The target is a helix-turn-helix conjugative transposon-like domain-containing protein from Paenibacillus, or possibly one domain of it: MEEQDAKRNEAEDREIEQLIERIVVDHDEQAMLAFLALFEEDMNVLSKYMRMSKDDAMQSLKLGLLEMVLNNQVIKNRKSKRK

The starting design is a 92-residue minibinder: SEEEQIEELDRLFNEMIDTLEEAAGEDDPEVQEAVDEIQEIFERFKRFHKARHVKASVGLIGFAIIAMLIFIGASPEAIERVKEIKEEVENV

Here is the predicted structure of the unmutated complex.
């Protein structure tokens, strides 16, 4: 059971990598939704401590997470700019 | 390497936690409960052993910590410190 959980975690990591690539390269809306769903439980936990409505907290966390993924792509493209 | 990047993210995460605890005071049980749950989230992501995934979780946690610091009225220096740490996370 524990060994199967480790293999499952590796498979989830590969799925996350594919989702990030689709978000960054294709701006794929379905990949964005799937990526956010993977963090939904963590965002629920964090929202309890943000002292705002749950809907507002969840929206802020989702936007912040997507901006972080997209900003990493923008930063890397600036570093690759050359003659 | 993945391992070196995860170690740096672990250091940055702990600095954010230290800043929150210092701003709130160590005897605040509501902040300590938040810290405990935040640490469980971070430990779960570290089990994935992918720096990019750990980086995403630390960024999310940093955003939530900044919101909590603003709510409790923490000093501008504390808020700026966590913003600086979050920027360092993006560069890992």
């Amino acid at each position: 059971m524990e060994e199967q959980d480790a293999k499952r975690n590796e498979a989830e990591d590969r799925e996350i990598e594919q989702l990030i690539e689709r978000i960054v390269v294709d701006h794929d809306e379905q990949a964005m939704l799937a990526f956010l769903a993977l963090f939904e439980e963590d965002m629920n936990v964090l929202s309890k401590y943000m002292r705002m409505s749950k809907d507002d907290a969840m929206q802020s966390l989702k936007l912040g997470l997507l901006e972080m993924v997209l900003n990493n792509q923008v930063i890397k493209n600036r570093k690759s700019k050359r003659k | 390497s993945e391992e070196e990047q995860i170690e740096e993210l672990d250091r940055l995460f702990n600095e954010m936690i230290d800043t929150l605890e210092e701003a709130a005071g160590e005897d605040d049980p509501e902040v300590q409960e938040a810290v405990d749950e935040i640490q469980e989230i971070f430990e779960r992501f570290k089990r994935f052993h992918k720096a990019r995934h750990v980086k995403a979780s630390v960024g999310l946690i940093g955003f939530a910590i900044i919101a909590m610091l603003i709510f409790i009225g923490a000093s501008p220096e504390a808020i700026e410190r966590v913003k600086e740490i979050k920027e360092e996370v993006e560069n890992v």

The site is almost entirely helical. On the target, a hydrophobic patch including F39, L46, M50 and L61 is flanked by acidic D13, E17 and D42, and by K48, Y49 and the loop residue R51. The binder covers it mainly with helices 2 and 3 and their connecting loop. All structures and binding effects described here are computed and would need experimental confirmation.

## Trial 1: A56L

A56L enlarges a helix 3 alanine that rests against target F39. The edit is predicted to be strongly beneficial and gives the new running best. The leucine keeps that contact and also reaches target F35 and L65, probably filling hydrophobic space that a methyl group leaves empty. Elsewhere, binder E33 engages target Y49, and binder H49 meets target E12.

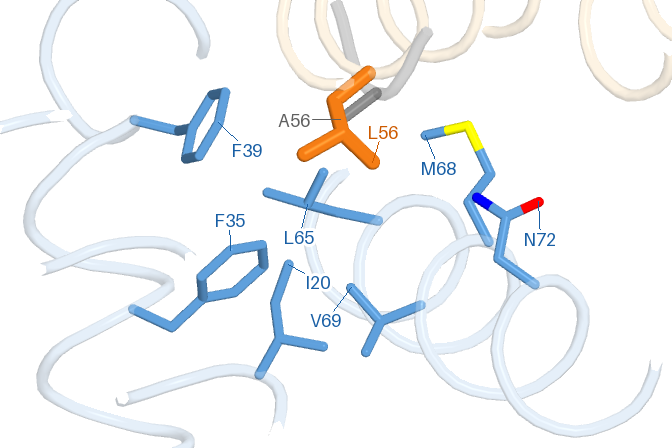
A56L near target F35, F39 and L65, with the old side chain in gray, the new one in orange and target residues in blue. The close-ups each come from a single predicted structure, whose polar contacts are dashed; the text follows the consensus of the predictions, so the two can differ.

## Trial 2: M68V

Binder M68, in helix 3, lies against target Y49. M68V is predicted to weaken binding and is not kept. Valine still touches the tyrosine, so the contacts do not explain the decline, although a short, β-branched residue may suit this helix less well.

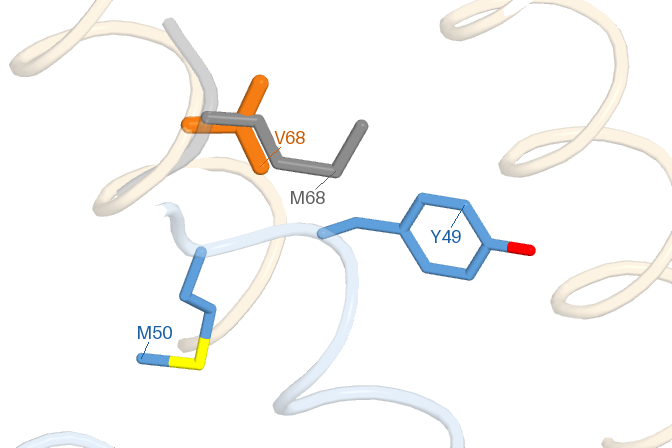
Binder edit M68V beside target Y49 and M50.

## Trial 3: A34L and F63N

A34L alters a helix 2 contact with target Y49, and F63N a helix 3 contact with target G64. Together they are predicted to be neutral, and the running best stands. L34 stays on target Y49, N63 only grazes the target, and binder E37 and I38 lose contacts. The aromatic ring at position 63 may be dispensable, though the edits could offset each other.

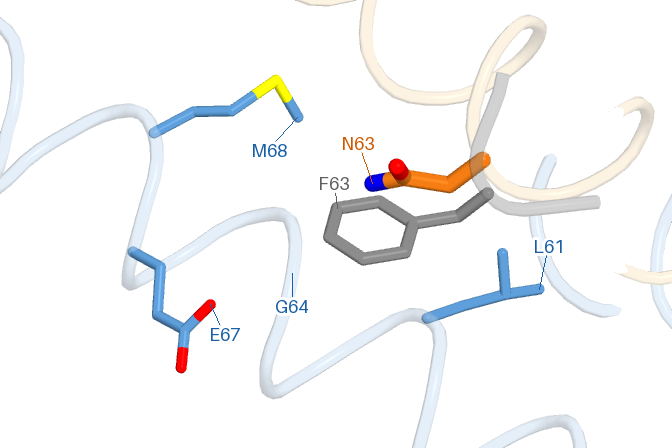
F63N with target L61, G64, E67 and M68.

## Trial 4: K50N

K50N replaces a loop lysine whose backbone hydrogen-bonds to target D13. The variant underperforms the running best in silico and is set aside. Asparagine makes only marginal contact with target D13 and E17, while neighbouring binder H49 loses its hold on target E12 and D13. The side chain may therefore influence how the whole loop sits.

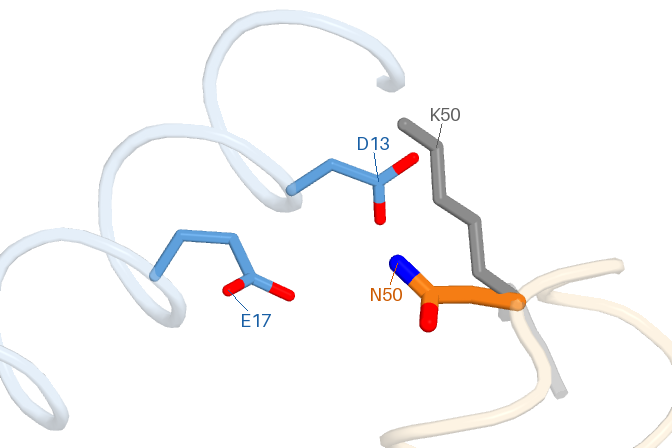
K50N next to target D13 and E17.

## Trial 5: I41T

From helix 2, binder I41 contacts target D42, V45 and L46. The I41T variant is expected to be a weaker binder and is dropped. Threonine merely brushes target D42, and binder E33 and K50 lose hydrogen bonds. A smaller, more polar side chain probably cannot cover the nonpolar surface of target V45 and L46.

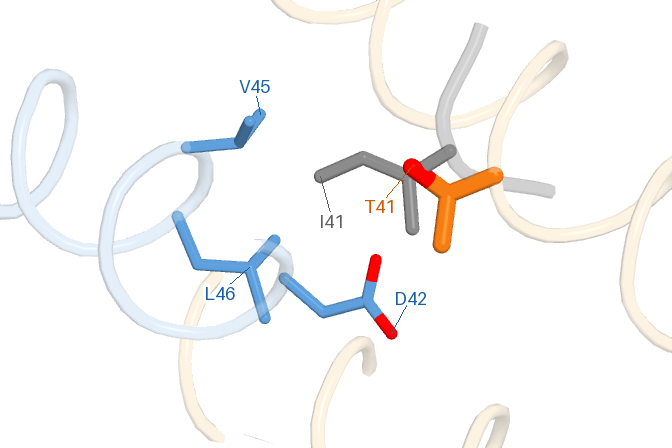
I41T facing target D42, V45 and L46.

## Trial 6: Q5E and H53V

Q5E changes a helix 1 residue with no stable target contact. H53V replaces a helix 3 histidine that hydrogen-bonds to target D13 and E17 and leans on target I16. The pair is predicted to weaken binding greatly and is not kept. E5 makes no lasting contact either, V53 scarcely reaches target I16, and binder E33 and H49 lose contacts. The missing hydrogen bonds may contribute, but neither edit is tested alone.

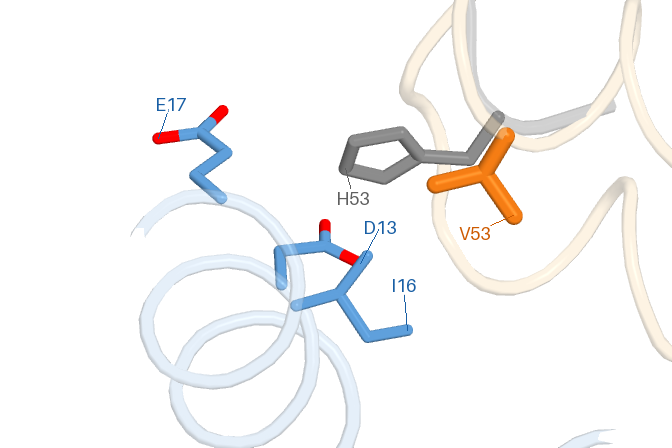
H53V with target D13, I16 and E17.

## Trial 7: A34L

A34L, now on its own, enlarges the helix 2 alanine beside target Y49. It is predicted to be harmless but brings no gain, so alanine stays. Leucine contacts the same tyrosine, while binder E37, I38 and I41 each lose an interaction and binder R52 settles against target E17. The extra bulk seems to rearrange the packing without improving it.

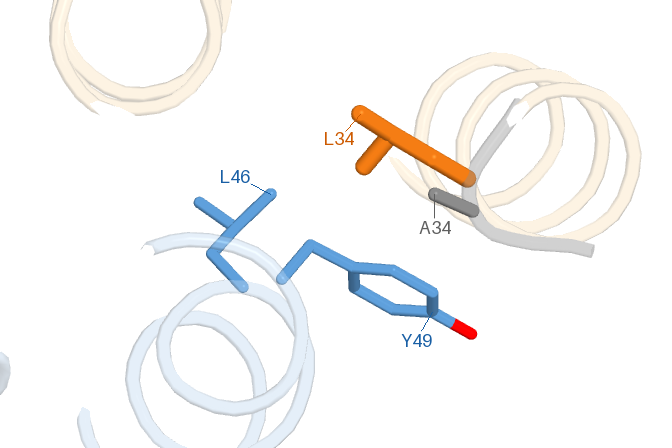
A34L beside target L46 and Y49.

## Trial 8: F48G and F71G

F48G removes a helix 2 ring that touches target N9, and F71G a helix 3 ring that touches target R51. The combined effect is predicted to be neutral, leaving the running best unchanged. Both glycines make little contact, but binder H49 now lies against target N9 and D13, and binder I72 against target R51. These neighbours may compensate for the rings.

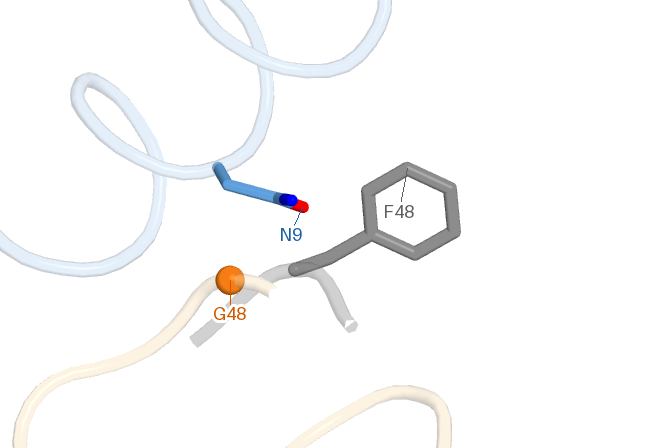
F48G near target N9.

## Trial 9: E30D and A67I

E30D shortens a helix 2 glutamate that contacts target Y49 and forms a salt bridge with target R51. A67I enlarges a helix 3 alanine set against target M50. The combination is predicted to be severely deleterious and is discarded. The binder cannot be placed reliably on the target, so there are no new contacts to interpret. Crowding by isoleucine is one possibility, but this trial cannot separate the edits.

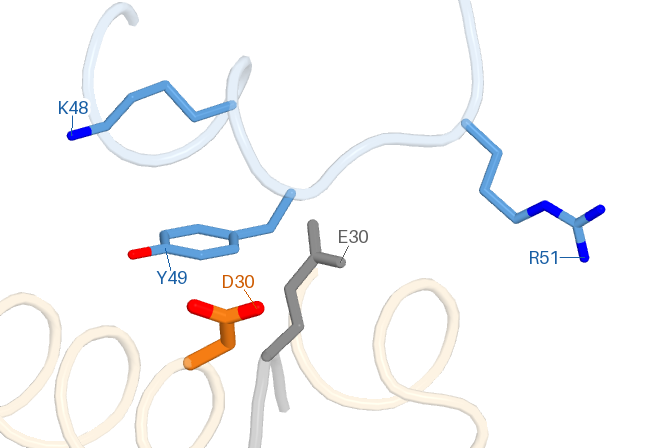
E30D with target K48, Y49 and R51.

## Trial 10: H49K and R52Y

H49K replaces the loop histidine that touches target E12 and hydrogen-bonds to target D13. R52Y replaces the helix 3 arginine paired with target E17. The edits are predicted to be harmful and are not retained. K49 finds no stable partner, Y52 hydrogen-bonds to target E17 and contacts target I20, and the binder shifts. Loss of the salt bridge, loosening of the loop, or both could be responsible.

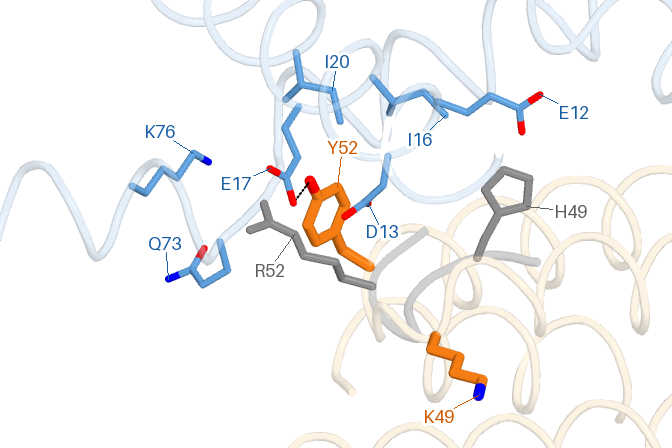
R52Y and H49K among target E12, D13, E17 and I20.

## Trial 11: F45Y and H53V

F45Y adds a hydroxyl to the helix 2 ring resting on target F39. H53V again replaces the histidine that engages target D13, I16 and E17. This variant outperforms the running best in silico, and both edits are carried forward with A56L. Y45 keeps target F39 and adds packing and a hydrogen bond with target D42, while V53 sits against target I16. Tyrosine plausibly suits this border between nonpolar and acidic surface, although the credit belongs to the pair. Comparison with trial 6 suggests that the histidine's hydrogen bonds are not essential.

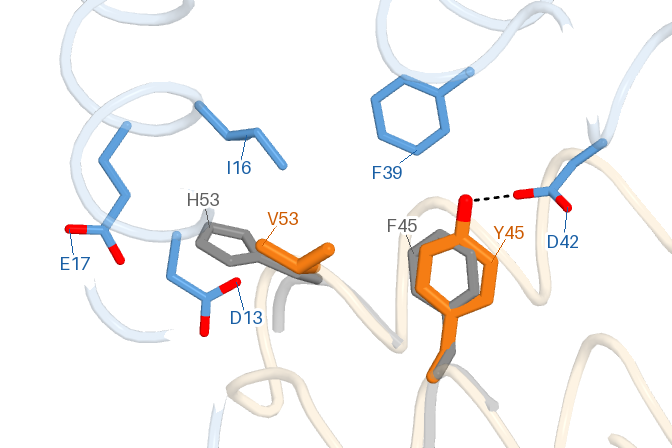
H53V and F45Y with target D13, I16, E17, F39 and D42.

## Trial 12: R44K

R44K preserves the charge of a helix 2 arginine that forms a salt bridge with target D42. The variant is expected to be a much weaker binder, so arginine is retained. Lysine still makes the bridge, but binder H49 and K50 lose their hydrogen bonds to target D13, even as a few contacts form elsewhere. Arginine's reach and shape may support an arrangement that charge alone does not.

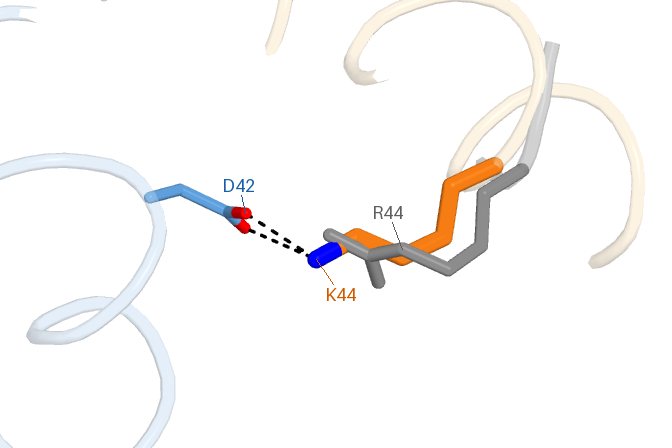
R44K opposite target D42.

## Trial 13: F48G and F71G

F48G and F71G are applied to the updated running best, in which binder F48 touches target D5 and N9, and binder F71 touches target R51. The pair is predicted to strengthen binding and joins the running best. G48 makes a backbone hydrogen bond with target N9, as does G71 with target R51. Binder H49 also bonds to target N9, and binder R52 no longer lies close to the like-charged target K76. Removing the rings may allow a closer approach, with a benefit that, given trial 8, appears to depend on the surrounding sequence.

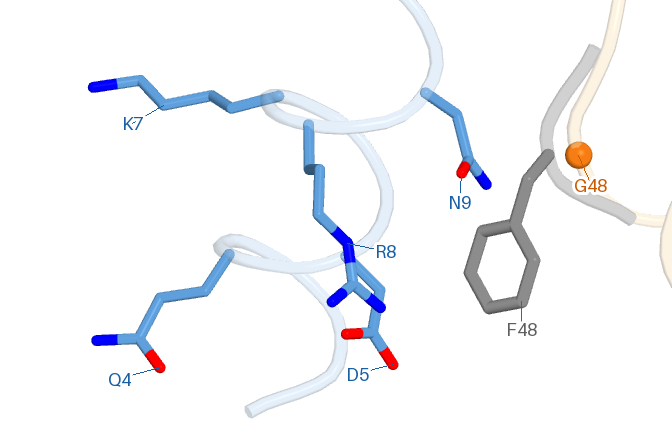
F48G near target D5, R8 and N9.

## Trial 14: H49G and F63T

H49G removes the loop side chain bonded to target N9 and D13, and F63T replaces the helix 3 ring lying over target G64 and M68. The result is predicted to be deleterious, and neither edit is kept. G49 hardly meets target D13, binder K50 loses its backbone bond to that residue, and T63 contacts target L61. Since losing F63 is tolerated in trial 3, the loop is the likelier cause, though this remains an inference.

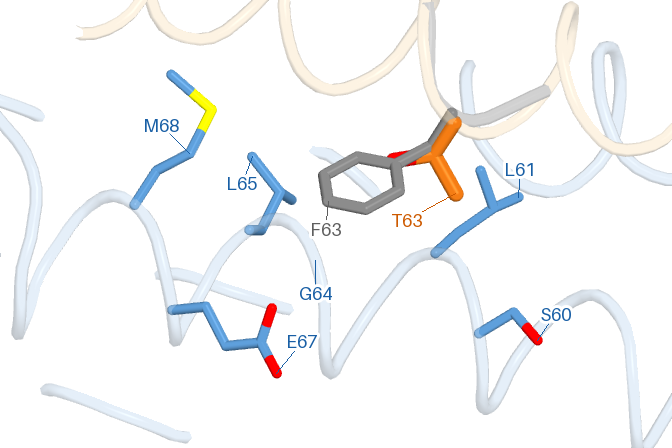
F63T with target L61, G64 and M68.

## Trial 15: Y45F and A64G

Y45F removes the hydroxyl that links helix 2 to target D42, and A64G removes a helix 3 methyl touching target L46 and M50. The variant performs about as well as the running best in silico and does not replace it. F45 retains only target F39, and G64 skims target M50 and L61. Binder L60 gains target F39, perhaps offsetting these losses and others at binder I41 and R52. The result cautions against crediting trial 11 to the hydroxyl alone.

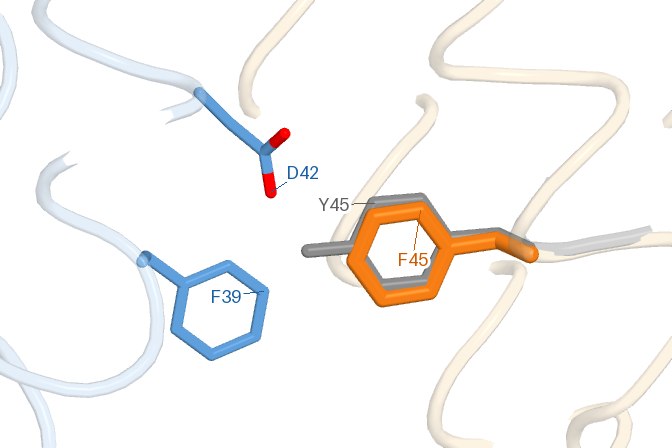
Y45F beside target F39 and D42.

## Trial 16: E30D

E30D alone shortens the helix 2 glutamate paired with target R51. It is predicted to be neutral and is not carried forward. Aspartate loses the salt bridge and keeps only slight contact with target Y49 and R51, so the bridge appears to contribute little. This points to A67I, or the combination, as the problem in trial 9, although the background differs.

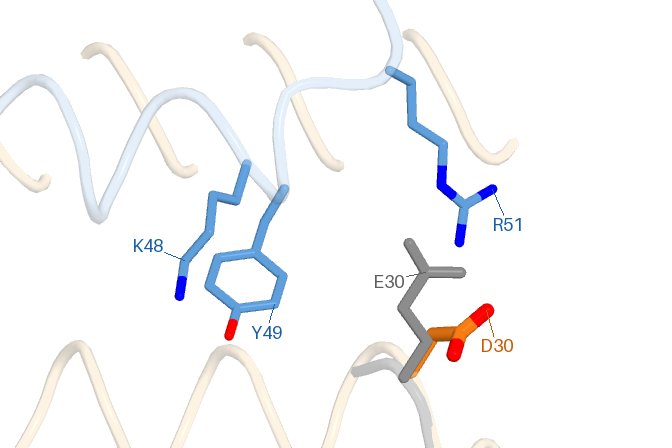
E30D near target K48, Y49 and R51.

## Trial 17: N91Y

In helix 4, binder N91 hydrogen-bonds to target K76. N91Y is predicted to be neither helpful nor harmful, and asparagine stays. Tyrosine lies against target I75 and K79 instead, apparently trading a polar contact for packing of similar value.

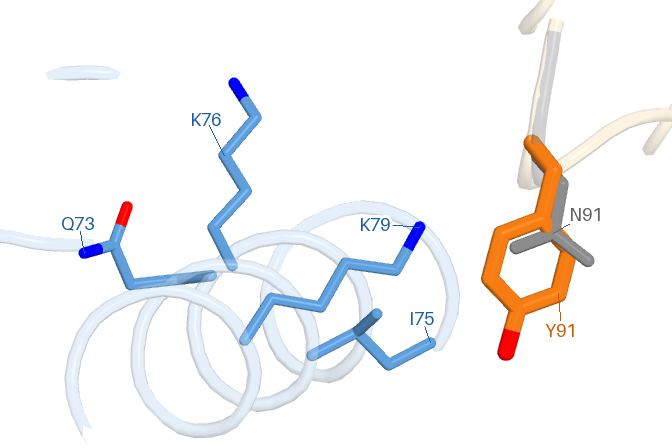
N91Y with target I75, K76 and K79.

## The resulting design and its interface

The overall best design carries F45Y, F48G, H53V, A56L and F71G. Its interface is modelled with confidence, and it is expected to be a much stronger binder than the start.

Its sequence is: SEEEQIEELDRLFNEMIDTLEEAAGEDDPEVQEAVDEIQEIFERYKRGHKARVVKLSVGLIGFAIIAMLIGIGASPEAIERVKEIKEEVENV

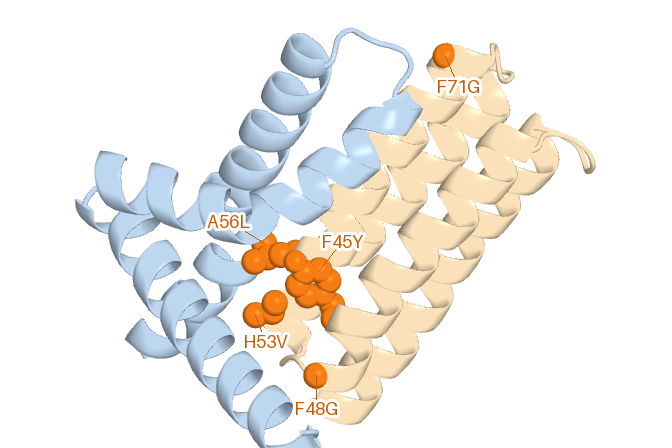
The final complex, with the target in pale blue, the binder in pale orange and side chains that differ from the start as orange spheres.

The predictions favor a well-filled hydrophobic centre. The clearest case is leucine at binder position 56, against target F35 and F39. Isoleucine is preferred to threonine at 41, over target V45 and L46, and methionine to valine at 68, beside target Y49. Binder I38, L60 and I61 also surround target L46 but are untested. Either tyrosine or phenylalanine at binder position 45 can cover target F39, and valine at 53 is favored in combination with Y45.

At the polar border, the predictions favor arginine at binder position 44, facing target D42, and retention of binder H49, K50 and R52, facing target N9, D13 and E17. Glycines at binder positions 48 and 71 help as a pair once Y45 and V53 are present, while positions 30, 34 and 91 tolerate the substitutions tried singly. The changes to avoid, by these predictions, are small side chains at 41 or 56, lysine at 44, edits that loosen the loop from target D13 and, less certainly, added bulk at 67.